# How an Antibody Meets UPF0235 Protein BJL95_14250

## The target and its site

The target is UPF0235 protein BJL95_14250 from Methylomonas; the sequence shown may be one domain of it.

Target sequence: MSFCAWDGDVLVLNVLGTPSAKRDVIGKPKGAQLKISVTATPEDGKATDHMVRFLAREFGVTIKDIQVVFGQYHINKQLRIRMPKRLPPVVEAELAASASR

The binder is an antibody Fv with a heavy chain (HC) and a light chain (LC). Residues are counted sequentially along each chain, not by an antibody numbering scheme.

Starting sequence, HC then LC: VH: QVQLVQSGAEVKKPGASVKVSCKASGYTFTLYDINWVRQAPGQGLEWMGLILLFDGGTNYAQKLQGRVTMTTDTSTSTAYMELRSLRSDDTAVYYCARLKDFGTLGYWGQGTLVTVSS VL: DIQMTQSPSSLSASVGDRVTITCKASQNIRDYLGWYQQKPGKAPKRLIYSADNLDSGVPSRFSGSGSGTEFTLTISNLQPEDFATYYCQQGYTDHLTFGQGTKLEIK

A model of the two together, with the target as the first chain:
Amino acid sequence: MSFCAWDGDVLVLNVLGTPSAKRDVIGKPKGAQLKISVTATPEDGKATDHMVRFLAREFGVTIKDIQVVFGQYHINKQLRIRMPKRLPPVVEAELAASASR
Amino acid sequence: QVQLVQSGAEVKKPGASVKVSCKASGYTFTLYDINWVRQAPGQGLEWMGLILLFDGGTNYAQKLQGRVTMTTDTSTSTAYMELRSLRSDDTAVYYCARLKDFGTLGYWGQGTLVTVSS
Amino acid sequence: DIQMTQSPSSLSASVGDRVTITCKASQNIRDYLGWYQQKPGKAPKRLIYSADNLDSGVPSRFSGSGSGTEFTLTISNLQPEDFATYYCQQGYTDHLTFGQGTKLEIK
Repeated sequence: MSFCAWDGDVLVLNVLGTPSAKRDVIGKPKGAQLKISVTATPEDGKATDHMVRFLAREFGVTIKDIQVVFGQYHINKQLRIRMPKRLPPVVEAELAASASR
Repeated sequence: QVQLVQSGAEVKKPGASVKVSCKASGYTFTLYDINWVRQAPGQGLEWMGLILLFDGGTNYAQKLQGRVTMTTDTSTSTAYMELRSLRSDDTAVYYCARLKDFGTLGYWGQGTLVTVSS
Repeated sequence: DIQMTQSPSSLSASVGDRVTITCKASQNIRDYLGWYQQKPGKAPKRLIYSADNLDSGVPSRFSGSGSGTEFTLTISNLQPEDFATYYCQQGYTDHLTFGQGTKLEIK
């Protein structure tokens, strides 16, 4: 199962978050989700806010270009990333695999 | 082309339940969202909630907590909205819709009229 | 929840007129704003997304502007098919909200 797809120039990304980790990491796929860990604690949505800042850097966008569709206070998330300038290798590979199917 | 096709009109008595279906086609159903929006006669649009397809996660409008359940059947690419303990002020057209682009609903079902009358 | 307040609630105009509808958010929503047109008995149709992006197939006489808390839909050179109800909607939070609507009637 895929964890991401394009909707026009917006990337839809289904995420399994891990707060309070040793480092910020874009991890491996797990089922229909991409594992992403962050160092921030989960209190009051802080881990999600931190994750958005981390992903903004990784995708080459600003925080205003990342919508939290679901999961501000949850480990299961859906994000929409507007016009990413870069794609992490795991995301690029998944989009390439989906295109060839 | 993306299409959302809803079940037909319903007439219910107060205290009953209604379950409206929304069949999706033209895209990979499990990757996205379904939102539900209702509109009472002569009134504005009211967001009811959303469901994510990959894990069944739901976010409901506070006003409807405890009375609404949103579900999906991925084998038929169909979303469902069930509203329980119906009251006359639940009379409305119920729409399913999906996000498109950024933050907004670009695809809409045709609407389902639910009439609640004694 | 973020409250969306539209003004005016209704207005009358003639074919060929230029009209402006405003939408105010109770907090900063950046550009996470859509505009919708709805005709009686029909589902809403999205006109504008991200505050100022015209949806595919929407005539160029429609335009959107604004960011933060104040937004404007402008319809120039009104046509008979433009008489409808218009809604704004924010998508900044995971709890979408709509303005109360603006009914545009023929004078």

The structures and binding outcomes described here all come from a structure prediction model; none is a laboratory measurement.

The site is mostly strand, with a short helical stretch at Ile63 to Asp65. It mixes nonpolar residues (Val10, Val12, Val69, Phe70) with charged ones: acidic Asp7 and Asp65, basic Lys64, Arg80 and Arg82. In the starting model, the HC covers most of this surface, and the LC reaches the helical stretch and Arg82. Each candidate below changes the parent sequence, meaning the best design so far.

## Candidate 1: HC F54Y and LC D94E

HC Phe54, in CDR-H2, lies against target Asn14 and Gln33. LC Asp94, in CDR-L3, only grazes the stretch from Val68 to Gln72. The substitutions are F54Y and D94E.

Predicted binding is improved, and this candidate becomes the parent sequence. HC Tyr54 keeps both neighbors and adds hydrogen bonds to Gln33 and to the backbone of Lys77. LC Glu94 now rests on Phe70 and hydrogen-bonds to the backbone of Gly71 and Gln72. Probably the added hydrogen bonds help, though the two changes cannot be separated.

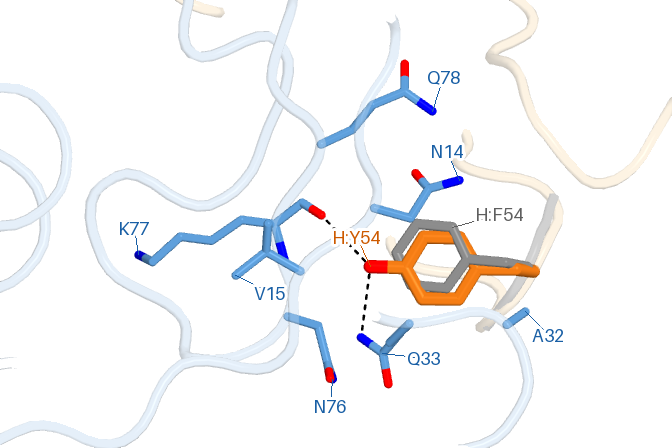
HC F54Y with the old side chain in gray, the new one in orange and target residues, including Asn14, Gln33 and Lys77, in blue. In every panel, a dashed line is a polar contact in that particular model; only those that persist from model to model count as bonds in the text.

## Candidate 2: HC F102L and LC R30Y

HC Phe102, in CDR-H3, covers target Asp65, Ile66, Gln67, Arg80 and Arg82. LC Arg30, in CDR-L1, sits on Ile63 and Lys64. Here F102L joins R30Y.

Predicted binding is essentially unchanged, so the parent sequence stays. HC Leu102 gives up Ile66 and Gln67 but reaches Val10, while LC Tyr30 keeps only Lys64. A likely reading is that Leu is still nonpolar and large enough to cover much of the same patch.

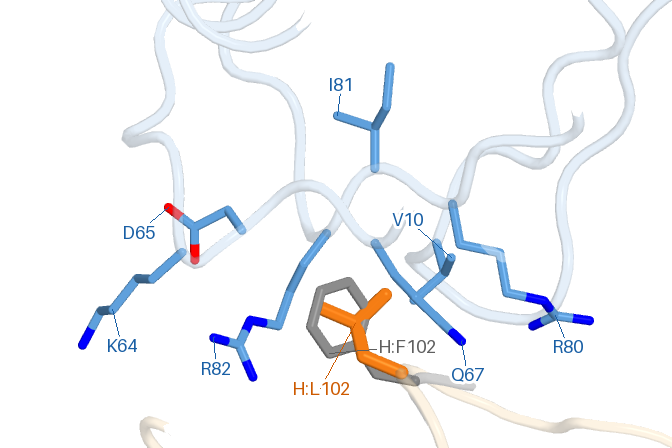
HC F102L beside target Val10, Asp65, Arg80 and Arg82.

## Candidate 3: HC Y54E and HC F102L

HC Tyr54 holds the Asn14, Gln33 and Lys77 contacts described above. Y54E replaces it with an acid, and F102L returns alongside.

Predicted binding is greatly reduced; the parent sequence is kept. HC Glu54 has no lasting contact with the target, and HC Asp33 loses its salt bridge with Arg80. Since F102L is also present in the unchanged candidate 2, suspicion falls on Y54E, probably because Glu lacks the aromatic ring.

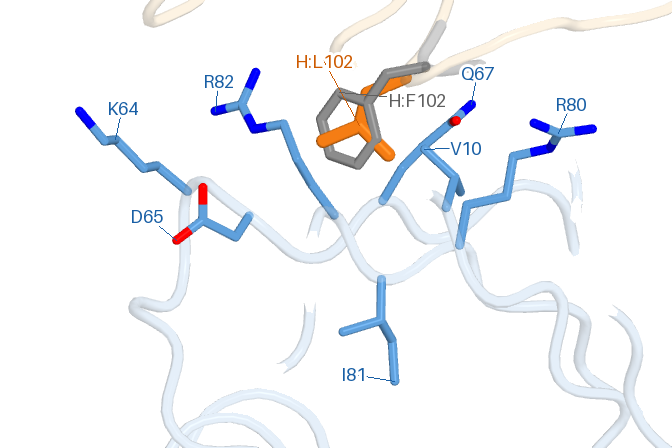
HC F102L as modeled in this candidate, near target Asp65, Gln67, Arg80 and Arg82.

## Candidate 4: HC G57T and HC L99F

HC Gly57, in CDR-H2, just brushes target Phe70. HC Leu99, in CDR-H3, rests on Val69 and Arg80, and its backbone hydrogen-bonds to Arg80. The substitutions are G57T and L99F.

Predicted binding is reduced, and the parent sequence remains. Yet HC Thr57 gains contact with Phe70, and HC Phe99 keeps every contact Leu99 had. The contacts therefore do not explain the drop; the extra bulk of either residue may fit poorly.

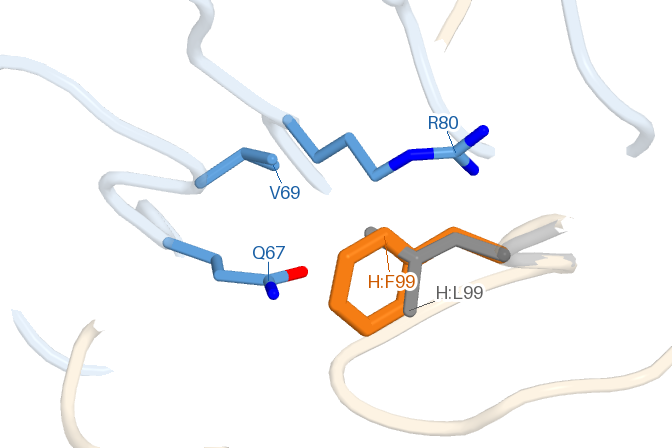
HC L99F against target Val69 and Arg80, with Gln67 nearby.

## Candidate 5: HC Y32F and HC F102I

HC Tyr32, in CDR-H1, touches target Val12. This candidate removes its hydroxyl with Y32F and also carries F102I.

Predicted binding is about the same, so nothing is carried forward. HC Phe32 keeps Val12 and adds Asp7, while HC Ile102 covers Gln67, Arg80 and Arg82 but leaves Asp65 and Ile66. Both positions stay nonpolar or aromatic, which plausibly preserves the fit.

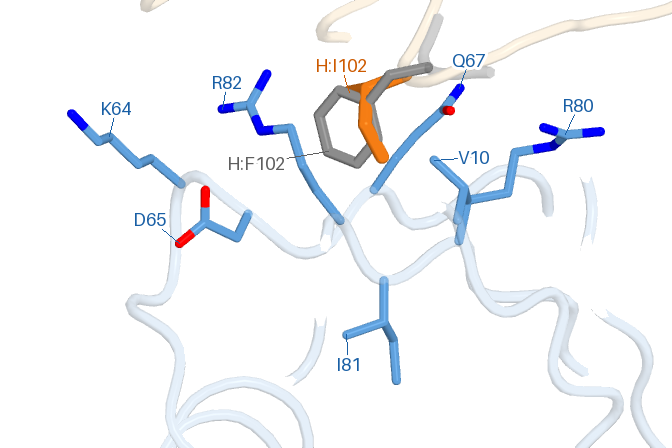
HC F102I beside target Gln67, Arg80 and Arg82.

## Candidate 6: HC T30S and HC R98L

HC Thr30, in CDR-H1, has no lasting contact in the parent model. HC Arg98, in CDR-H3, forms a salt bridge with target Asp7, although like-charged Arg80 is close by. T30S is a small change; R98L removes a positive charge.

Predicted binding is greatly reduced, leaving the parent sequence in place. The model gives no dependable placement, so new contacts cannot be read. Leu cannot pair with Asp7, which probably matters, though T30S is present too.

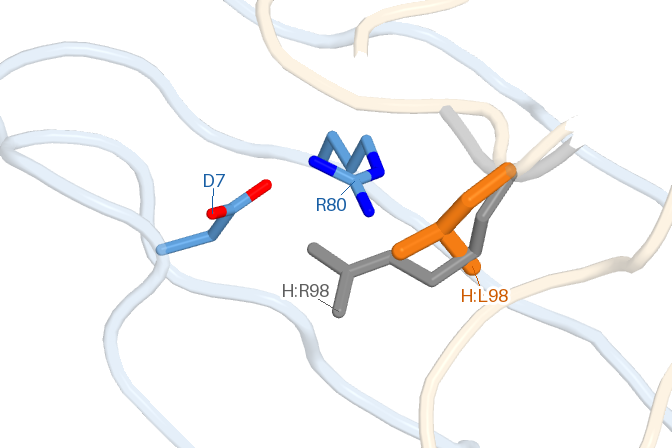
HC R98L, laid onto the parent pose, beside target Asp7 and Arg80.

## Candidate 7: HC D33N and HC R98K

HC Asp33, in CDR-H1, forms a salt bridge with target Arg80, and HC Arg98 pairs with Asp7. D33N removes the first charge; R98K keeps the second.

Predicted binding is reduced, and the parent sequence holds. HC Asn33 hydrogen-bonds to Gln78 instead, and HC Lys98 still pairs with Asp7. Some other contacts are gained and others lost, so the contacts do not show which substitution is responsible.

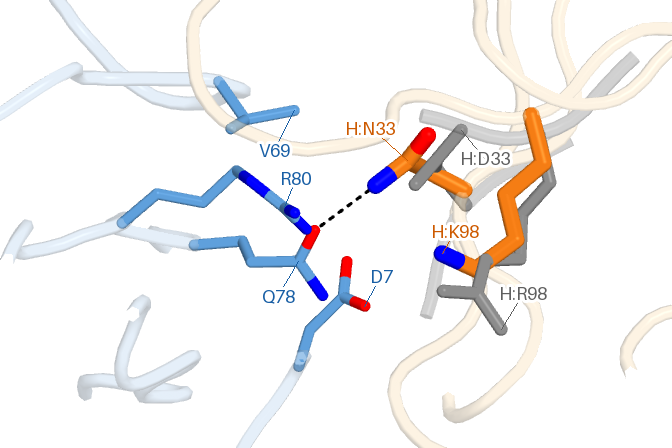
HC R98K and D33N near target Asp7, Gln78 and Arg80.

## Candidate 8: HC F102E, HC G103H and LC D31W

HC Phe102 covers its patch around Arg80 and Arg82, the backbone of HC Gly103 hydrogen-bonds to target Gln67, and LC Asp31, in CDR-L1, forms a salt bridge with Arg82. All three change: F102E, G103H and D31W.

Predicted binding is greatly reduced, so the parent sequence is retained. No trustworthy pose emerges to supply new contacts. Trp cannot replace the charge pairing of LC Asp31, one plausible contributor, but the three effects are inseparable.

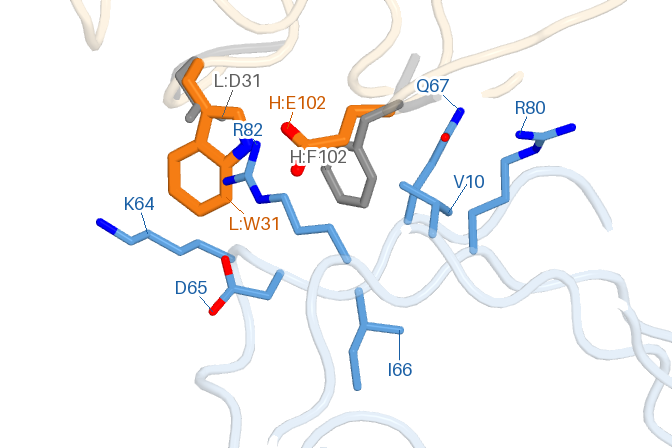
HC F102E and LC D31W, laid onto the parent pose, near target Asp65, Gln67, Arg80 and Arg82.

## Candidate 9: HC Y54R, HC L99A and LC Y32V

HC Tyr54 and HC Leu99 hold the contacts already described. LC Tyr32, in CDR-L1, lies on target Gln67 and hydrogen-bonds to the backbone of Lys64 and Ile66. The substitutions are Y54R, L99A and Y32V.

Predicted binding falls sharply, and the parent sequence is unchanged. The new placement is too uncertain to interpret. Two aromatic rings and a sizable nonpolar side chain disappear together, so lost contact surface is a reasonable suspicion, with no way to apportion it.

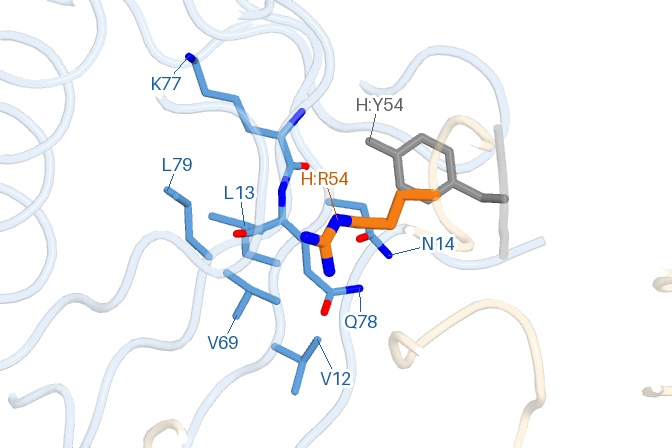
HC Y54R, laid onto the parent pose, near target Asn14, Lys77 and Gln78.

## Candidate 10: HC L31I, HC Y32F and HC F102L

HC Leu31, in CDR-H1, touches target Ser2, Phe3 and Cys4, and its backbone hydrogen-bonds to Asn14 and Gln78. L31I is combined with Y32F and F102L.

Predicted binding is improved, and this candidate becomes the parent sequence. HC Ile31 keeps the backbone bonds and now meets Ala5 and Val12; HC Phe32 touches Ala5, Asp7 and Val12; HC Leu102 reaches Val10. More nonpolar contact probably helps, outweighing lost contacts between HC Asp55 and Asn76. Y32F and F102L each appear in earlier unchanged candidates, but L31I is not tested alone, so credit stays shared.

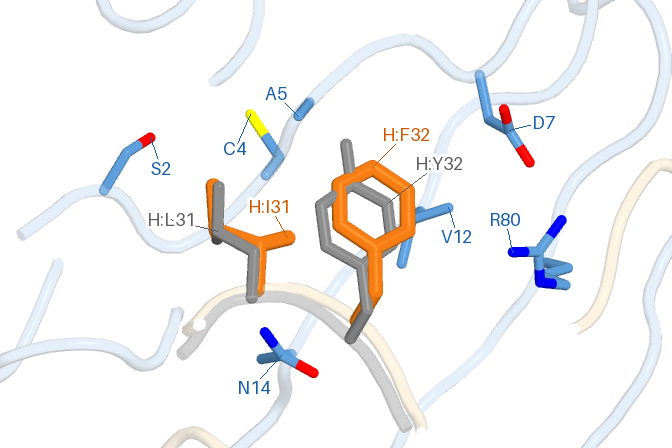
HC L31I and Y32F around target Cys4, Ala5, Asp7 and Val12.

## Candidate 11: HC D33A, HC D55N and LC R30Y

HC Asp33 pairs with target Arg80, HC Asp55 in CDR-H2 grazes Asn76, and LC Arg30 sits on Ile63 and Lys64 while hydrogen-bonding to the backbone of Ile63. The substitutions are D33A, D55N and R30Y.

Predicted binding is unchanged, so the parent sequence stays. HC Ala33 barely reaches Val69 and Gln78, HC Asn55 still grazes Asn76, and LC Tyr30 keeps Lys64. The Asp33 salt bridge seems dispensable in this combination, perhaps because other contacts carry the site.

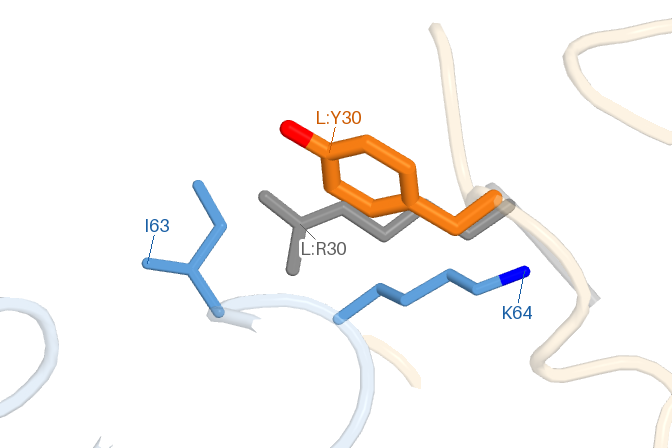
LC R30Y beside target Ile63 and Lys64.

## Candidate 12: HC D101G, LC R30Y and LC H95R

HC Asp101, in CDR-H3, hydrogen-bonds to target Arg80 through its backbone. LC His95, in CDR-L3, has no lasting contact. D101G and H95R accompany R30Y.

Predicted binding is again level with the parent sequence, which remains. HC Gly101 keeps the Arg80 bond and adds one to Asp7, LC Tyr30 holds Lys64, and LC Arg95 stays idle. The result fits the fact that a backbone bond does not need the Asp side chain.

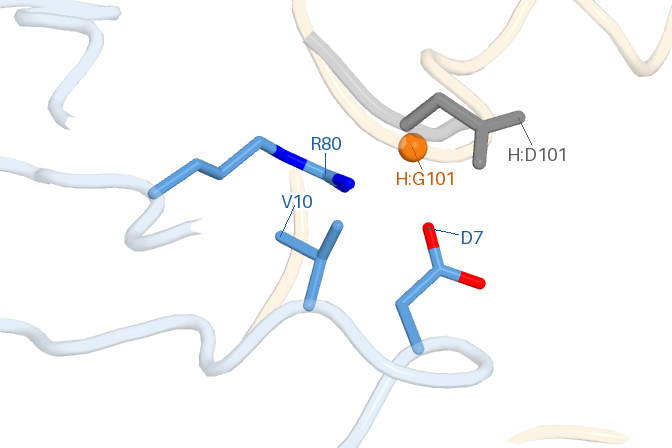
HC D101G near target Asp7, Val10 and Arg80.

## Candidate 13: HC L102T and LC Y32F

HC Leu102 covers target Val10, Asp65, Gln67, Arg80 and Arg82; LC Tyr32 rests on Gln67 and hydrogen-bonds to the backbone of Lys64 and Ile66. The pair is L102T and Y32F.

Predicted binding shows no real change, and the parent sequence is kept. HC Thr102 retains Gln67, Arg80 and Arg82 and hydrogen-bonds to Arg82. LC Phe32 loses the hydrogen bonds but touches Gln67 and Arg82. The new polar contact and the retained ring may offset what is lost.

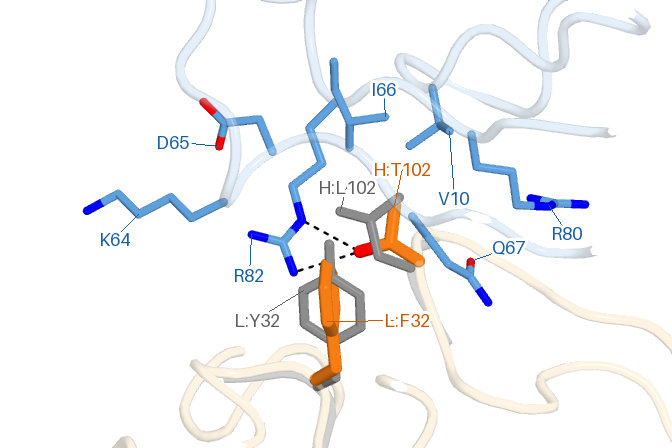
HC L102T and LC Y32F around target Gln67, Arg80 and Arg82.

## Candidate 14: HC G57L, HC K100Q and LC R30Y

HC Gly57 has no lasting contact in this parent model, and HC Lys100, in CDR-H3, only skims target Asp7 and Arg80. G57L and K100Q join R30Y.

Predicted binding is greatly reduced; the parent sequence is not replaced. No reliable pose is available. R30Y accompanies unchanged results elsewhere, so it is unlikely to act alone, but the contacts do not say whether G57L, K100Q or the combination is at fault.

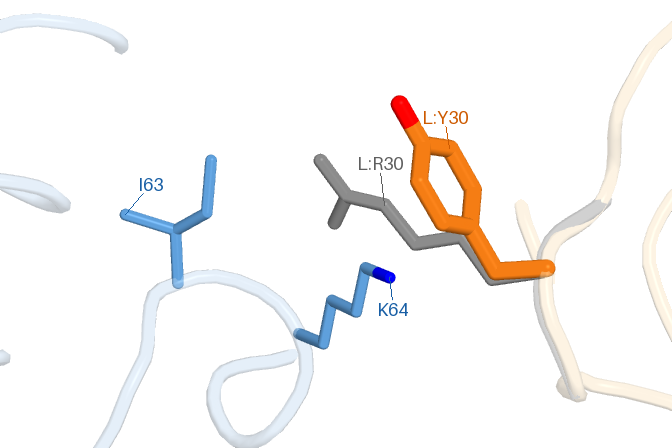
LC R30Y, laid onto the parent pose, beside target Ile63 and Lys64.

## Candidate 15: HC L99A, HC G103S and HC Y107D

HC Leu99 rests on target Val69 and Arg80, HC Gly103 hydrogen-bonds to Gln67 through its backbone, and HC Tyr107, in CDR-H3, lightly touches Asp7. The substitutions are L99A, G103S and Y107D.

Predicted binding drops by a large margin, and the parent sequence stands. The model yields no dependable contacts. Ala is much smaller than Leu, and Asp107 would put a negative charge near Asp7; either could contribute.

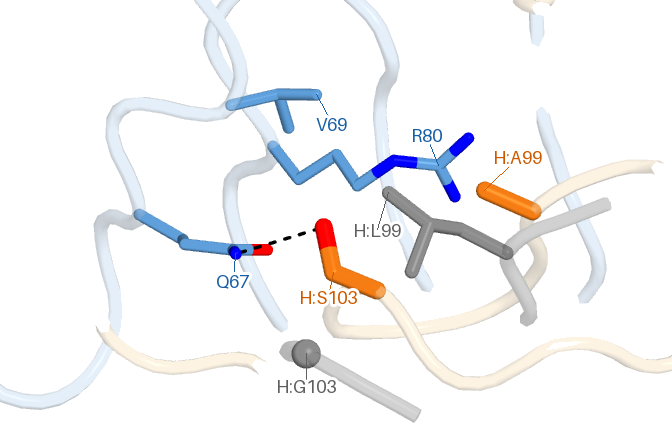
HC L99A and G103S near target Gln67, Val69 and Arg80.

## Candidate 16: HC K100Q and LC R30Y

This candidate repeats K100Q and R30Y without G57L. HC Lys100 skims target Asp7 and Arg80; LC Arg30 holds Ile63 and Lys64.

Predicted binding is greatly reduced, so the parent sequence remains. The pose is again too uncertain to read. G57L is evidently not required for such a loss, but contacts as slight as those of Lys100 do not explain its size.

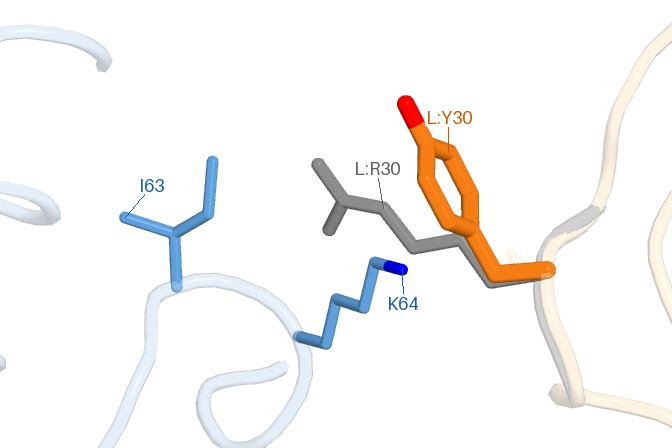
LC R30Y, laid onto the parent pose, with target Ile63 and Lys64.

## Candidate 17: HC L52I and HC L102F

HC Leu52, in CDR-H2, rests on target Phe70 and Gln78, while HC Leu102 covers the patch from Val10 to Arg82. L52I is paired with L102F.

Predicted binding is unchanged, and the parent sequence stays. HC Ile52 keeps both contacts. HC Phe102 trades Val10 for Ile66 and holds the rest. Similar size and polarity at position 52, and a nonpolar residue at 102, probably account for the tie.

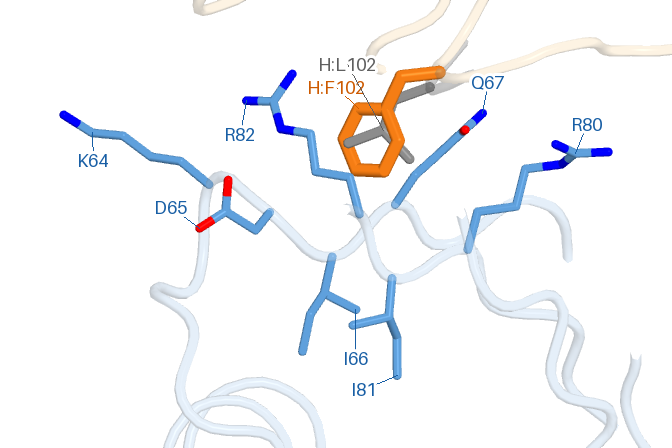
HC L102F beside target Asp65, Ile66, Gln67, Arg80 and Arg82.

## Candidate 18: HC D55N, HC K100Q and HC D101G

HC Asp55 grazes target Asn76, HC Lys100 skims Asp7 and Arg80, and HC Asp101 uses its backbone to bond Arg80. The substitutions are D55N, K100Q and D101G.

Predicted binding is about equal to that of the parent sequence, which is retained. All three new residues reproduce the old contacts. K100Q is therefore not harmful in every setting; its effect appears to depend on its companions, for reasons the contacts do not reveal.

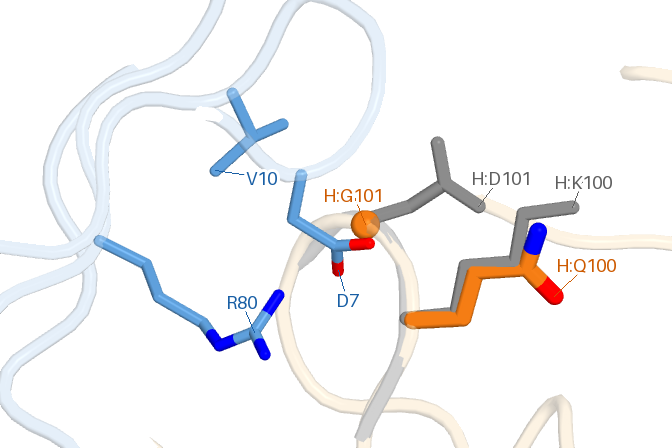
HC D101G and K100Q near target Asp7, Val10 and Arg80.

## The final design

The overall best is candidate 10, which combines HC L31I, Y32F, F54Y and F102L with LC D94E. Its predicted binding is improved over the starting design.

Final sequence, HC then LC: VH: QVQLVQSGAEVKKPGASVKVSCKASGYTFTIFDINWVRQAPGQGLEWMGLILLYDGGTNYAQKLQGRVTMTTDTSTSTAYMELRSLRSDDTAVYYCARLKDLGTLGYWGQGTLVTVSS VL: DIQMTQSPSSLSASVGDRVTITCKASQNIRDYLGWYQQKPGKAPKRLIYSADNLDSGVPSRFSGSGSGTEFTLTISNLQPEDFATYYCQQGYTEHLTFGQGTKLEIK

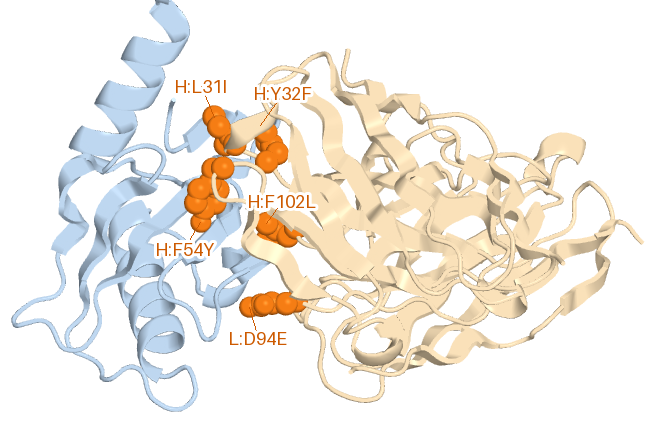
The whole final complex, with the target in pale blue, the binder in pale orange and the side chains that differ from the start as orange spheres.

## What this target wants from a binder

The predictions favor a nonpolar CDR-H1 tip, with Ile at HC 31 and Phe at HC 32 against target Ala5 and Val12. At HC 54 they favor Tyr, which combines a ring with hydrogen bonds to Gln33 and Lys77; Glu and Arg there both accompany large predicted losses.

HC 102 is forgiving: Phe, Leu, Ile and Thr all serve in the model, while Glu appears only in a combination predicted to do far worse. HC 99 favors Leu, since Phe and Ala both coincide with predicted losses, though never alone. HC 98 favors Arg opposite Asp7; with Leu or Lys there, predicted binding is reduced, again alongside other changes.

On the LC, an aromatic residue suits position 32, Asp31 can pair with Arg82, and Glu94 reaches the Phe70 to Gln72 stretch. Position 30 accepts Arg or Tyr in most combinations.

The predictions also advise against bulk at HC Gly57 and side chains at HC Gly103, though neither is tested alone. HC Asp33 remains ambiguous, because Ala is tolerated in one combination and Asn accompanies a predicted loss in another. HC Lys100 is best left in place unless its partners are tested with it. HC Asp101 can become Gly, because its key contact comes from the backbone.